Student: The target is translation initiation factor IF-1 from Actinomycetes. Its site combines strand residues with neighbouring loops, and the binder is an antibody Fv.

Target: MAKEGAIEVEGRIIEPLPNAMFRVELDNGHKVLAHISGKMRQHYIRILPEDRVVVELSPYDLTRGRIVYRYK

Starting design: VH: EVQLVQSGAEVKKPGESLKISCRGSGYTSKVNLIGWVRQMPGKGLEWMGIINMSNSDARYSPSFQGQVTISADKSINTAYLQWSSLKASDTAMYYCARLTLSSKYLTQSLEYWGQGTLVTVSS VL: DIQMTQSPSSLSASVGDRVTITCRASQSVGNNLNWYQQKPGKTPKLLIYAASSLQSGVPSRFSGSGSGTDFTLTISSLQPEDFATYYCQQMILEKGSSFGQGTKVEIK

Here is the predicted structure of the unmutated complex.
């Protein structure tokens, strides 16, 4: 569930990046950098390439986000 | 249906305080950002700053940082622009506008505008 | 800070003329560029978003083009109701938004 004032978008994981970041291709074709949420880390959710995810974006920076959900 | 209604015109003296309002209606989106735009008499549009109505996170243009306060009361869907001490150079039309996101392009624009509030500051 | 420079600052044209207005950004803004129309005594109105996408309800004689740093607003056949001032705006909130200084279009 997105934080108040945040934008939720869907995409797929392209690749992991250094510092626990991921490159995500959104359904509209745009690419963003995202980290997993603390809640997902606490539940040991592993993120692999091609996973479908929900990314939370701040309206103040649409190039970076937080992965808040993984479909499976 | 989307409407932004601003408070009425103000005539003030230098050194007085002022708070003007922008009340939104006709939308229920989780994402609700209100920007403020100044237009001095006979001049162009100037970006002042923006507030995320949901969490009161305000961001300012460098030219206006420290010069005004942008705030919100989300219970009445109202954004505010406030001066602690007006100057004659604050004489202008002030617009609020609601930000719209294009999810297709991941771009932002000011689709809906208030009618403007004329502020006149003179001795 | 991203500075937006419009050209020309004003112009006069006849009904039916093709009008072009340019906007240059001091650094790349990608397609994060909007165009607004403001008629005398009225509020600004969004015309073009994402550099080239026509806003709903805007006549098709308006078009936008460009990306990166150089952008153009075109009115293919100027109408009497197009007398207004036109503004470009870059809208990258992370870097701050900014408007061009405006272009006044007068009908001969």
């Amino acid at each position: 569930m997105a934080k108040e004032g945040a934008i939720e978008v869907e995409g797929r994981i392209i690749e992991p990046l250094p510092n626990a970041m991921f490159r995500v291709e959104l359904d509209n074709g745009h690419k963003v950098l995202a980290h997993i949420s603390g809640k997902m880390r606490q539940h040991y959710i592993r993120i692999l390439p091609e996973d479908r995810v929900v990314v939370e974006l701040s309206p103040y920076d649409l190039t970076r986000g937080r992965i808040v959900y993984r479909y499976k | 249906e989307v409407q932004l209604v601003q408070s009425g015109a103000e005539v003030k003296k230098p050194g007085e305080s002022l708070k003007i309002s922008c009340r939104g209606s006709g939308y229920t989106s989780k994402v609700n950002l209100i920007g403020w735009v100044r237009q001095m008499p006979g001049k162009g549009l100037e970006w002042m700053g923006i507030i995320n109505m949901s969490n009161s996170d305000a961001r300012y243009s460098p030219s206006f940082q420290g010069q005004v306060t942008i705030s919100a009361d989300k219970s009445i869907n109202t954004a505010y622009l406030q001066w602690s001490s007006l100057k004659a150079s604050d004489t202008a039309m002030y617009y609020c506008a609601r930000l719209t996101l294009s999810s297709k392009y991941l771009t932002q624009s000011l689709e809906y505008w208030g009618q403007g509030t004329l502020v006149t500051v003179s001795s | 800070d991203i500075q937006m420079t419009q050209s020309p600052s004003s112009l006069s044209a006849s009904v039916g003329d093709r009008v072009t207005i340019t906007c240059r950004a001091s650094q790349s803004v990608g397609n994060n560029l909007n165009w607004y129309q403001q008629k005398p005594g009225k509020t600004p109105k969004l015309l073009i978003y994402a550099a080239s996408s026509l806003q709903s309800g805007v006549p098709s004689r308006f078009s936008g083009s460009g990306s990166g740093t150089d952008f153009t607003l075109t009115i293919s056949s100027l109408q009497p109701e197009d007398f207004a001032t036109y503004y470009c705006q870059q809208m990258i909130l992370e870097k701050g938004s900014s408007f061009g200084q405006g272009t006044k279009v007068e009908i001969k």

How should I read the comparisons?

Tutor: Every structure and change in binding here is a computed prediction, unconfirmed by measurement. H: and L: mark the binder's heavy and light chains, numbered sequentially along each; unprefixed residues belong to the target. Each variant is built on and compared with the reference, the best design so far.

Student: What does H:S54D + H:S103Y + H:K104F do to the starting design?

Tutor: H:Ser54 in CDR-H2 rests against Glu4. In CDR-H3, the backbone of H:Ser103 hydrogen-bonds to Asn28, which H:Lys104 grazes. The variant ranks worse. H:Tyr103 adds packing against Val9 and Asn28, but H:Phe104 finds little, H:Asp54 leaves the target, and the pose shifts, breaking H:Asn52's hydrogen bonds. Repulsion between aspartate and Glu4 may contribute.

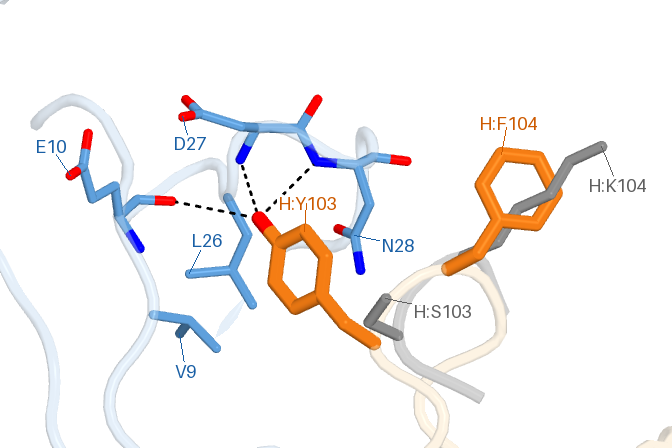
H:S103Y + H:K104F near Val9 and Asn28, with old side chains gray, new ones orange and target residues blue. These views use one predicted model apiece and draw its polar contacts as dashes; only those that persist from model to model count as bonds in the text.

Student: What about H:S103Y + H:L106M + L:E94L?

Tutor: H:Ser103 bonds to Asn28, and H:Leu106 contacts His30, Leu57 and Leu62. L:Glu94 in CDR-L3 shares a backbone hydrogen bond with Tyr60 and lies near Asp61. This is a better predicted binder and becomes the reference. H:Tyr103 covers Val9 and Asn28, H:Met106 meets Leu26, His30 and Leu62, and L:Leu94 keeps the backbone bond while touching Asp61. Added packing and relief of charge repulsion could both help, though their shares are unresolved.

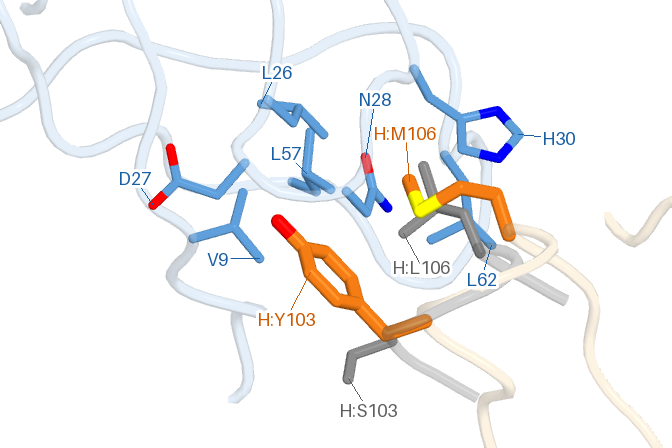
H:L106M + H:S103Y with Val9, Leu26, Asn28, His30 and Leu62.

Student: How does H:V31L + H:Y103K fare?

Tutor: H:Val31 in CDR-H1 sits against Ala6 and Ile7, and H:Tyr103 against Val9 and Asn28. The pair ranks far worse. In a shifted pose, H:Leu31 touches Ile7 and Pro59, while H:Lys103 has no lasting contact. Losing the ring probably hurts, but the larger leucine may too.

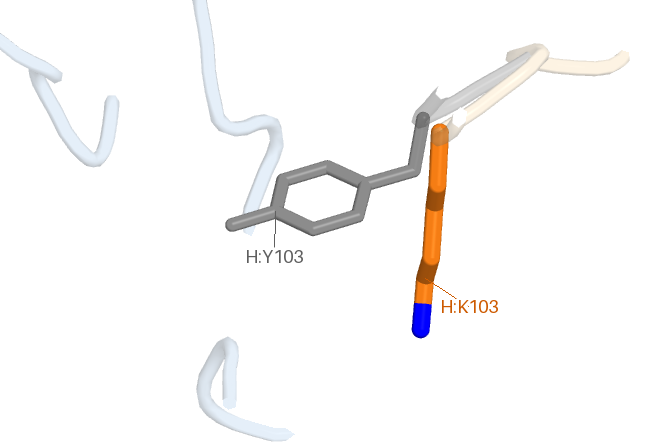
H:Y103K, with the old binder laid onto the new pose and no target residue close enough to draw.

Student: And H:L101Y?

Tutor: H:Leu101 in CDR-H3 lies against Ile7 and Leu62. The ranking is about the same, so leucine stays. Tyrosine keeps both partners, and hydrogen bonds appear elsewhere, including between the backbones of H:Lys30 and Gly5. The contacts don't explain why this brings no gain.

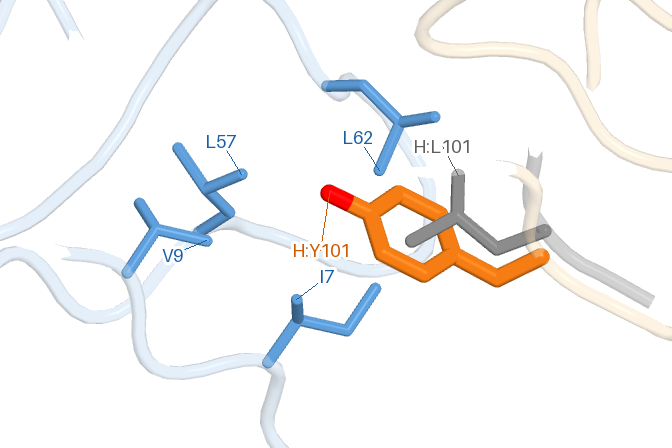
H:L101Y beside Ile7, Val9, Leu57 and Leu62.

Student: What happens with H:M106I?

Tutor: H:Met106 nestles among Leu26, His30 and Leu62. Isoleucine makes a far poorer predicted binder. It retains His30 and Leu62 but trades Leu26 for Asn28. A shorter side chain, branched near the backbone, probably cannot reach into this hydrophobic patch as flexible methionine does.

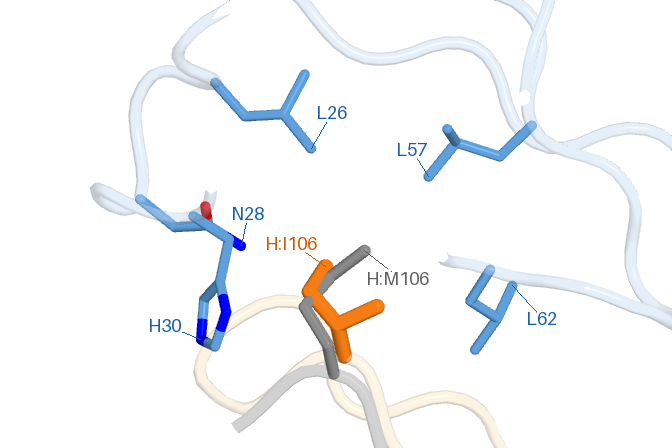
H:M106I among Leu26, Asn28, His30 and Leu62.

Student: What about H:I51F + H:Q108M + L:L93K?

Tutor: H:Ile51 grazes Tyr60, and L:Leu93 packs against it. H:Gln108 touches Leu62 and hydrogen-bonds to Pro59's backbone. This combination ranks worse. H:Met108 keeps Leu62 but cannot donate that bond, H:Phe51 makes no stable contact, and L:Lys93 only brushes Tyr60 and Asp61. The pose moves and L:Leu94 loses its bond to Tyr60, suggesting a disturbed fit around that loop.

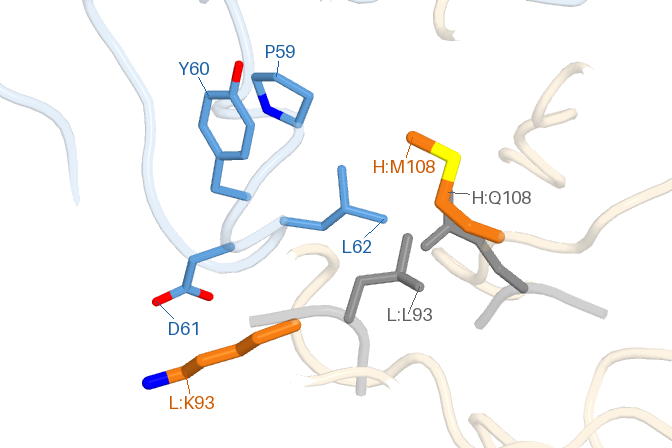
H:Q108M + L:L93K beside Pro59, Tyr60, Asp61 and Leu62.

Student: How does H:S54T compare?

Tutor: In the reference, H:Ser54 only skims Glu4 and Gly5. Predicted binding is essentially unchanged, and serine stays. Threonine has no persistent contact, so its extra methyl group apparently finds nothing to cover at this edge.

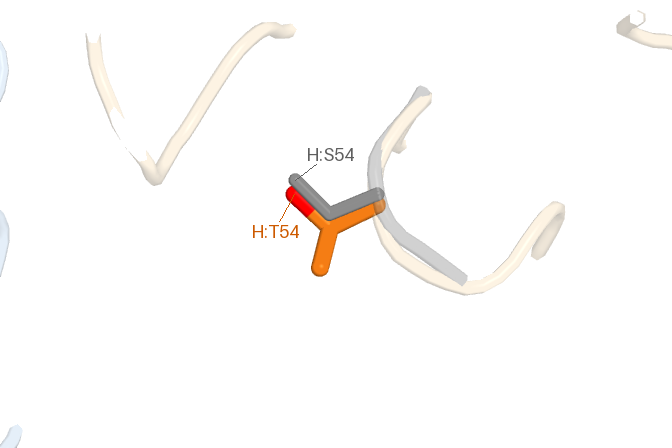
H:S54T, with the old binder laid onto the new pose and no target residue near enough to show.

Student: And H:Y103T?

Tutor: H:Tyr103 covers Val9 and Asn28, with its backbone bonded to Asn28. Threonine ranks worse. The backbone bond survives but the packing disappears, which suggests that the ring itself contributes.

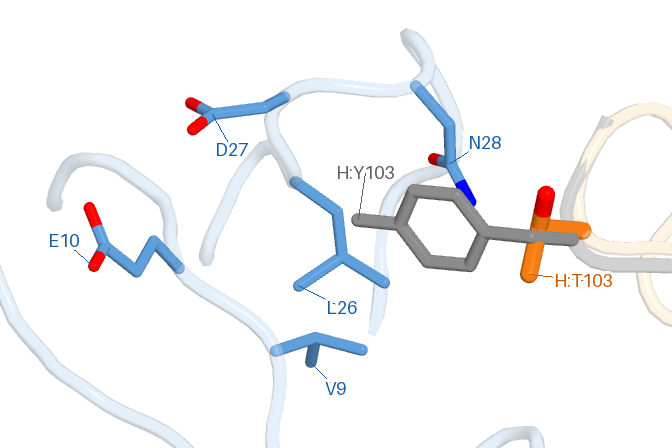
H:Y103T near Val9, Asp27 and Asn28.

Student: What comes of H:V31L + H:Y105G + H:T107L?

Tutor: H:Val31 contacts Ala6 and Ile7, while H:Tyr105 lightly touches His30 and H:Thr107 grazes Leu62. The result is a far poorer predicted binder. It cannot be placed reliably on the target, so its contacts are unknown. Glycine might loosen CDR-H3, and H:V31L again appears in a large setback, but neither is isolated.

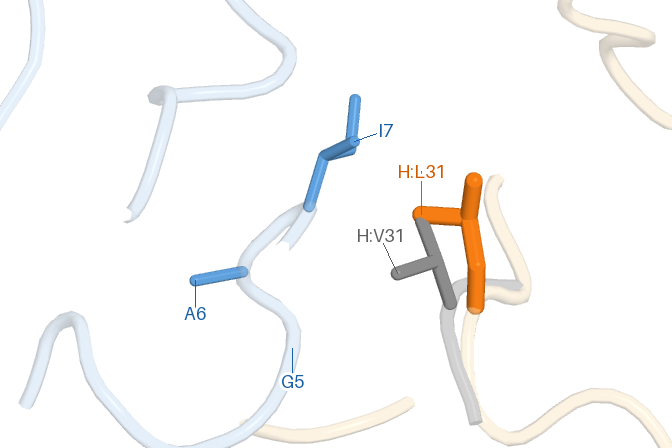
H:V31L near Gly5, Ala6 and Ile7, with the variant laid onto the earlier design's pose.

Student: What about H:N52L + H:M106L?

Tutor: H:Asn52 in CDR-H2 hydrogen-bonds to Gly5's backbone and, through its own backbone, to Tyr60. H:Met106 touches Leu26, His30 and Leu62. Together the substitutions rank far worse. H:Leu52 merely brushes Pro59 and Tyr60, H:Leu106 retains only His30, and H:Leu33 loses Pro59. Lost hydrogen bonds, thinner packing or both could be responsible.

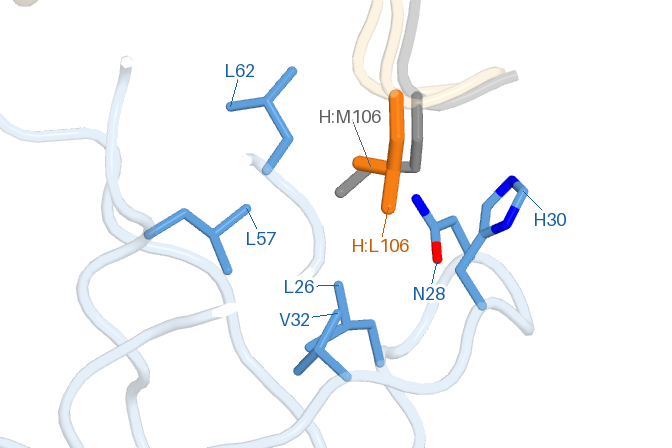
H:M106L with Leu26, His30, Leu57 and Leu62.

Student: How about H:D57W + H:K104H + H:M106F?

Tutor: H:Asp57 lies against Tyr60 and bonds to it through its backbone. H:Lys104's backbone bonds to His30, and H:Met106 occupies the Leu26 patch. This variant ranks far worse, with no dependable pose from which to read contacts. The bulky rings may crowd the interface, but that is conjecture.

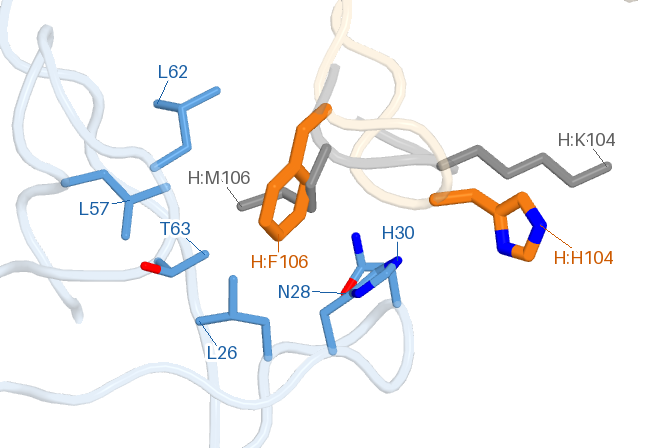
H:M106F + H:K104H near Leu26, Asn28, His30 and Leu62.

Student: Where does H:I50L + H:Q108R + L:L93F land?

Tutor: H:Ile50 skims Tyr60, L:Leu93 rests against it, and H:Gln108 engages Pro59 and Leu62. It is a poorer predicted binder. H:Arg108 preserves glutamine's contacts, but H:Leu50 and L:Phe93 have no steady partners, and L:Leu94 loses Tyr60 and Asp61. The cost seems to arise around Tyr60.

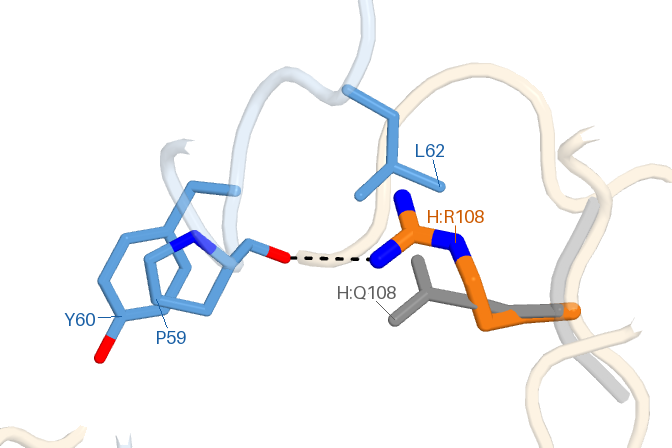
H:Q108R beside Pro59, Tyr60 and Leu62.

Student: And H:Y103Q?

Tutor: This replaces the ring lying over Val9 and Asn28, and it ranks worse. Like threonine, glutamine keeps only the backbone bond to Asn28. A longer polar side chain apparently cannot stand in for a broad aromatic face.

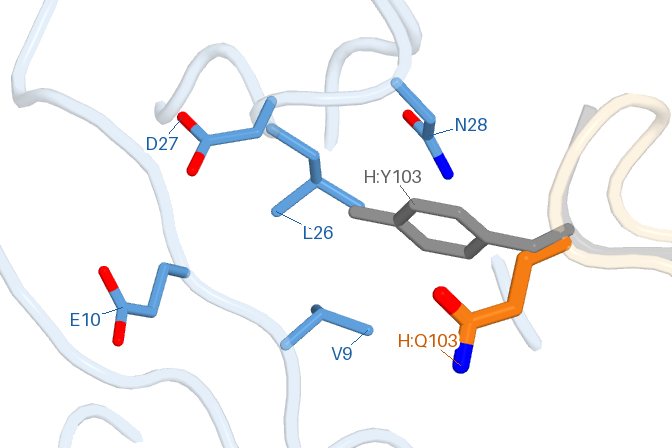
H:Y103Q near Val9, Asp27 and Asn28.

Student: What does H:L101F do?

Tutor: H:Leu101 contacts Ile7 and Leu62. Phenylalanine ranks better and joins the reference. It keeps those partners, while H:Lys30 gains a backbone bond with Gly5 and H:Tyr103 bonds to the backbones of Asp27 and Asn28; H:Lys104 loses its bond to His30. A ring may fill this nonpolar spot more fully, with tyrosine's hydroxyl offsetting that benefit, though the contacts hardly distinguish the two.

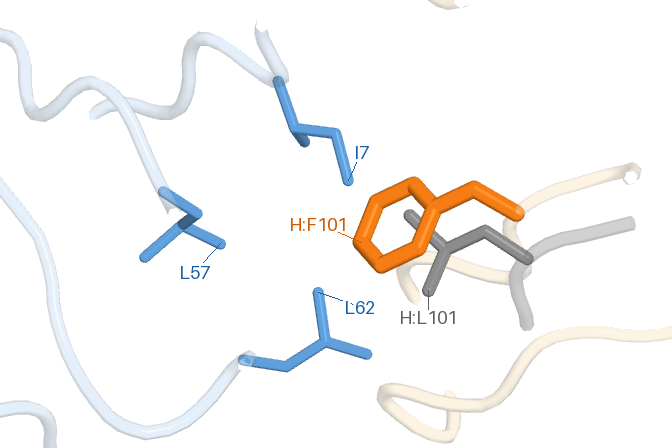
H:L101F beside Ile7, Leu57 and Leu62.

Student: What about H:N52L + H:Q108W?

Tutor: H:Asn52 bonds to Gly5's backbone, while H:Gln108 bonds to Pro59's and touches Leu62. The pair gives a better predicted binder and is carried forward. H:Leu52 packs against Gly5, Pro59 and Tyr60, its backbone bonding to Tyr60. H:Trp108 covers Ile7 and Pro59 and keeps the Pro59 bond, since tryptophan also has a hydrogen-bond donor. Broader packing probably helps. H:N52L also appears in a far poorer variant, so its value may depend on the accompanying residues.

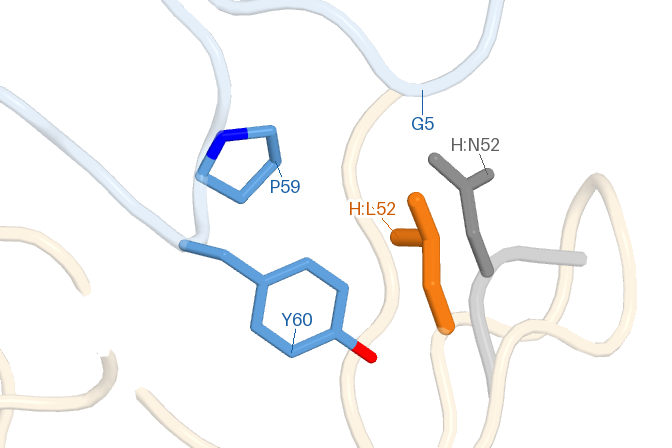
H:N52L with Gly5, Pro59 and Tyr60.

Student: How does H:K104D fare?

Tutor: H:Lys104 now only grazes Asn28 and His30. The variant ranks about level, and lysine stays. Aspartate grazes the same residues, although H:Val31 and H:Leu52 lose some packing. Charge seems to matter little here.

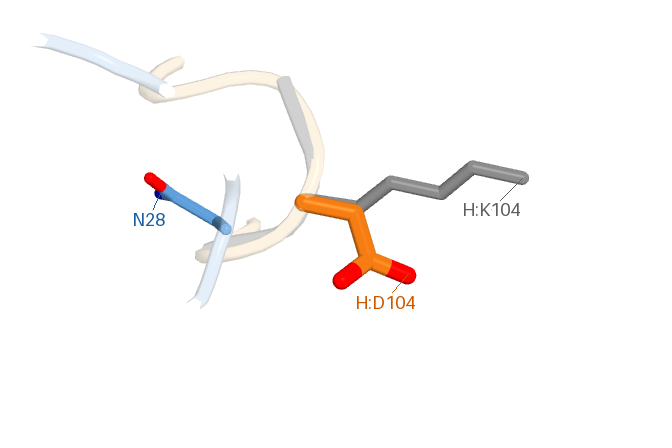
H:K104D near Asn28.

Student: And H:I51S + H:R59L + H:K104D?

Tutor: H:Ile51 brushes Tyr60, H:Arg59 packs against it, and H:Lys104 skims Asn28 and His30. This set ranks far worse. H:Leu59 contacts Gly5 instead of Tyr60, H:Ser51 has no lasting contact, and H:Asp104 just reaches Asn28. H:Val31 and H:Leu52 lose Pro59. Since H:K104D alone is neutral, the CDR-H2 substitutions are the likelier cause.

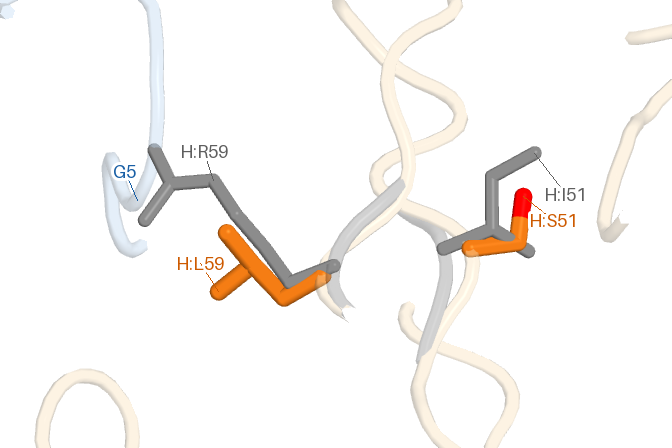
H:R59L + H:I51S with Gly5, the old binder laid onto the new pose.

Student: Which design is best overall?

Tutor: The one carrying H:N52L + H:L101F + H:S103Y + H:L106M + H:Q108W + L:E94L. It ranks far better than the start, and its interface is predicted with confidence.

Final design: VH: EVQLVQSGAEVKKPGESLKISCRGSGYTSKVNLIGWVRQMPGKGLEWMGIILMSNSDARYSPSFQGQVTISADKSINTAYLQWSSLKASDTAMYYCARLTFSYKYMTWSLEYWGQGTLVTVSS VL: DIQMTQSPSSLSASVGDRVTITCRASQSVGNNLNWYQQKPGKTPKLLIYAASSLQSGVPSRFSGSGSGTDFTLTISSLQPEDFATYYCQQMILLKGSSFGQGTKVEIK

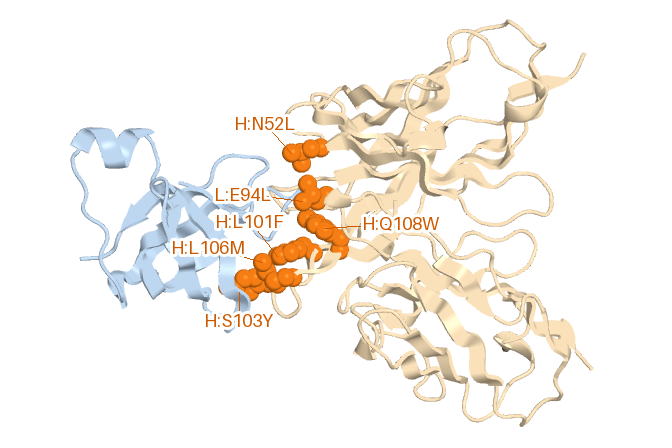
The whole final complex, with the target pale blue, the binder pale orange and side chains that differ from the start as orange spheres.

Student: What does this target want from a binder?

Tutor: The predictions favor large, mostly nonpolar CDR-H3 side chains of particular shapes. Single substitutions support H:Phe101 against Ile7 and Leu62, H:Tyr103 over Val9 and Asn28, and flexible H:Met106 reaching Leu26. Supported only in combination are H:Trp108, which packs while bonding to Pro59, nonpolar H:Leu52 beside that proline, and uncharged L:Leu94 next to Asp61.

They also favor keeping H:Val31 against Ala6 and Ile7, and keeping Tyr60 surrounded by H:Asp57, H:Arg59, L:Leu93 and their neighbours, with backbone hydrogen bonds intact. They disfavor trading the H:Tyr103 ring for a nonaromatic polar side chain, replacing H:Met106 with isoleucine, and combinations that strip contacts from Tyr60. The single changes at peripheral H:Ser54 and H:Lys104 offer no predicted gain.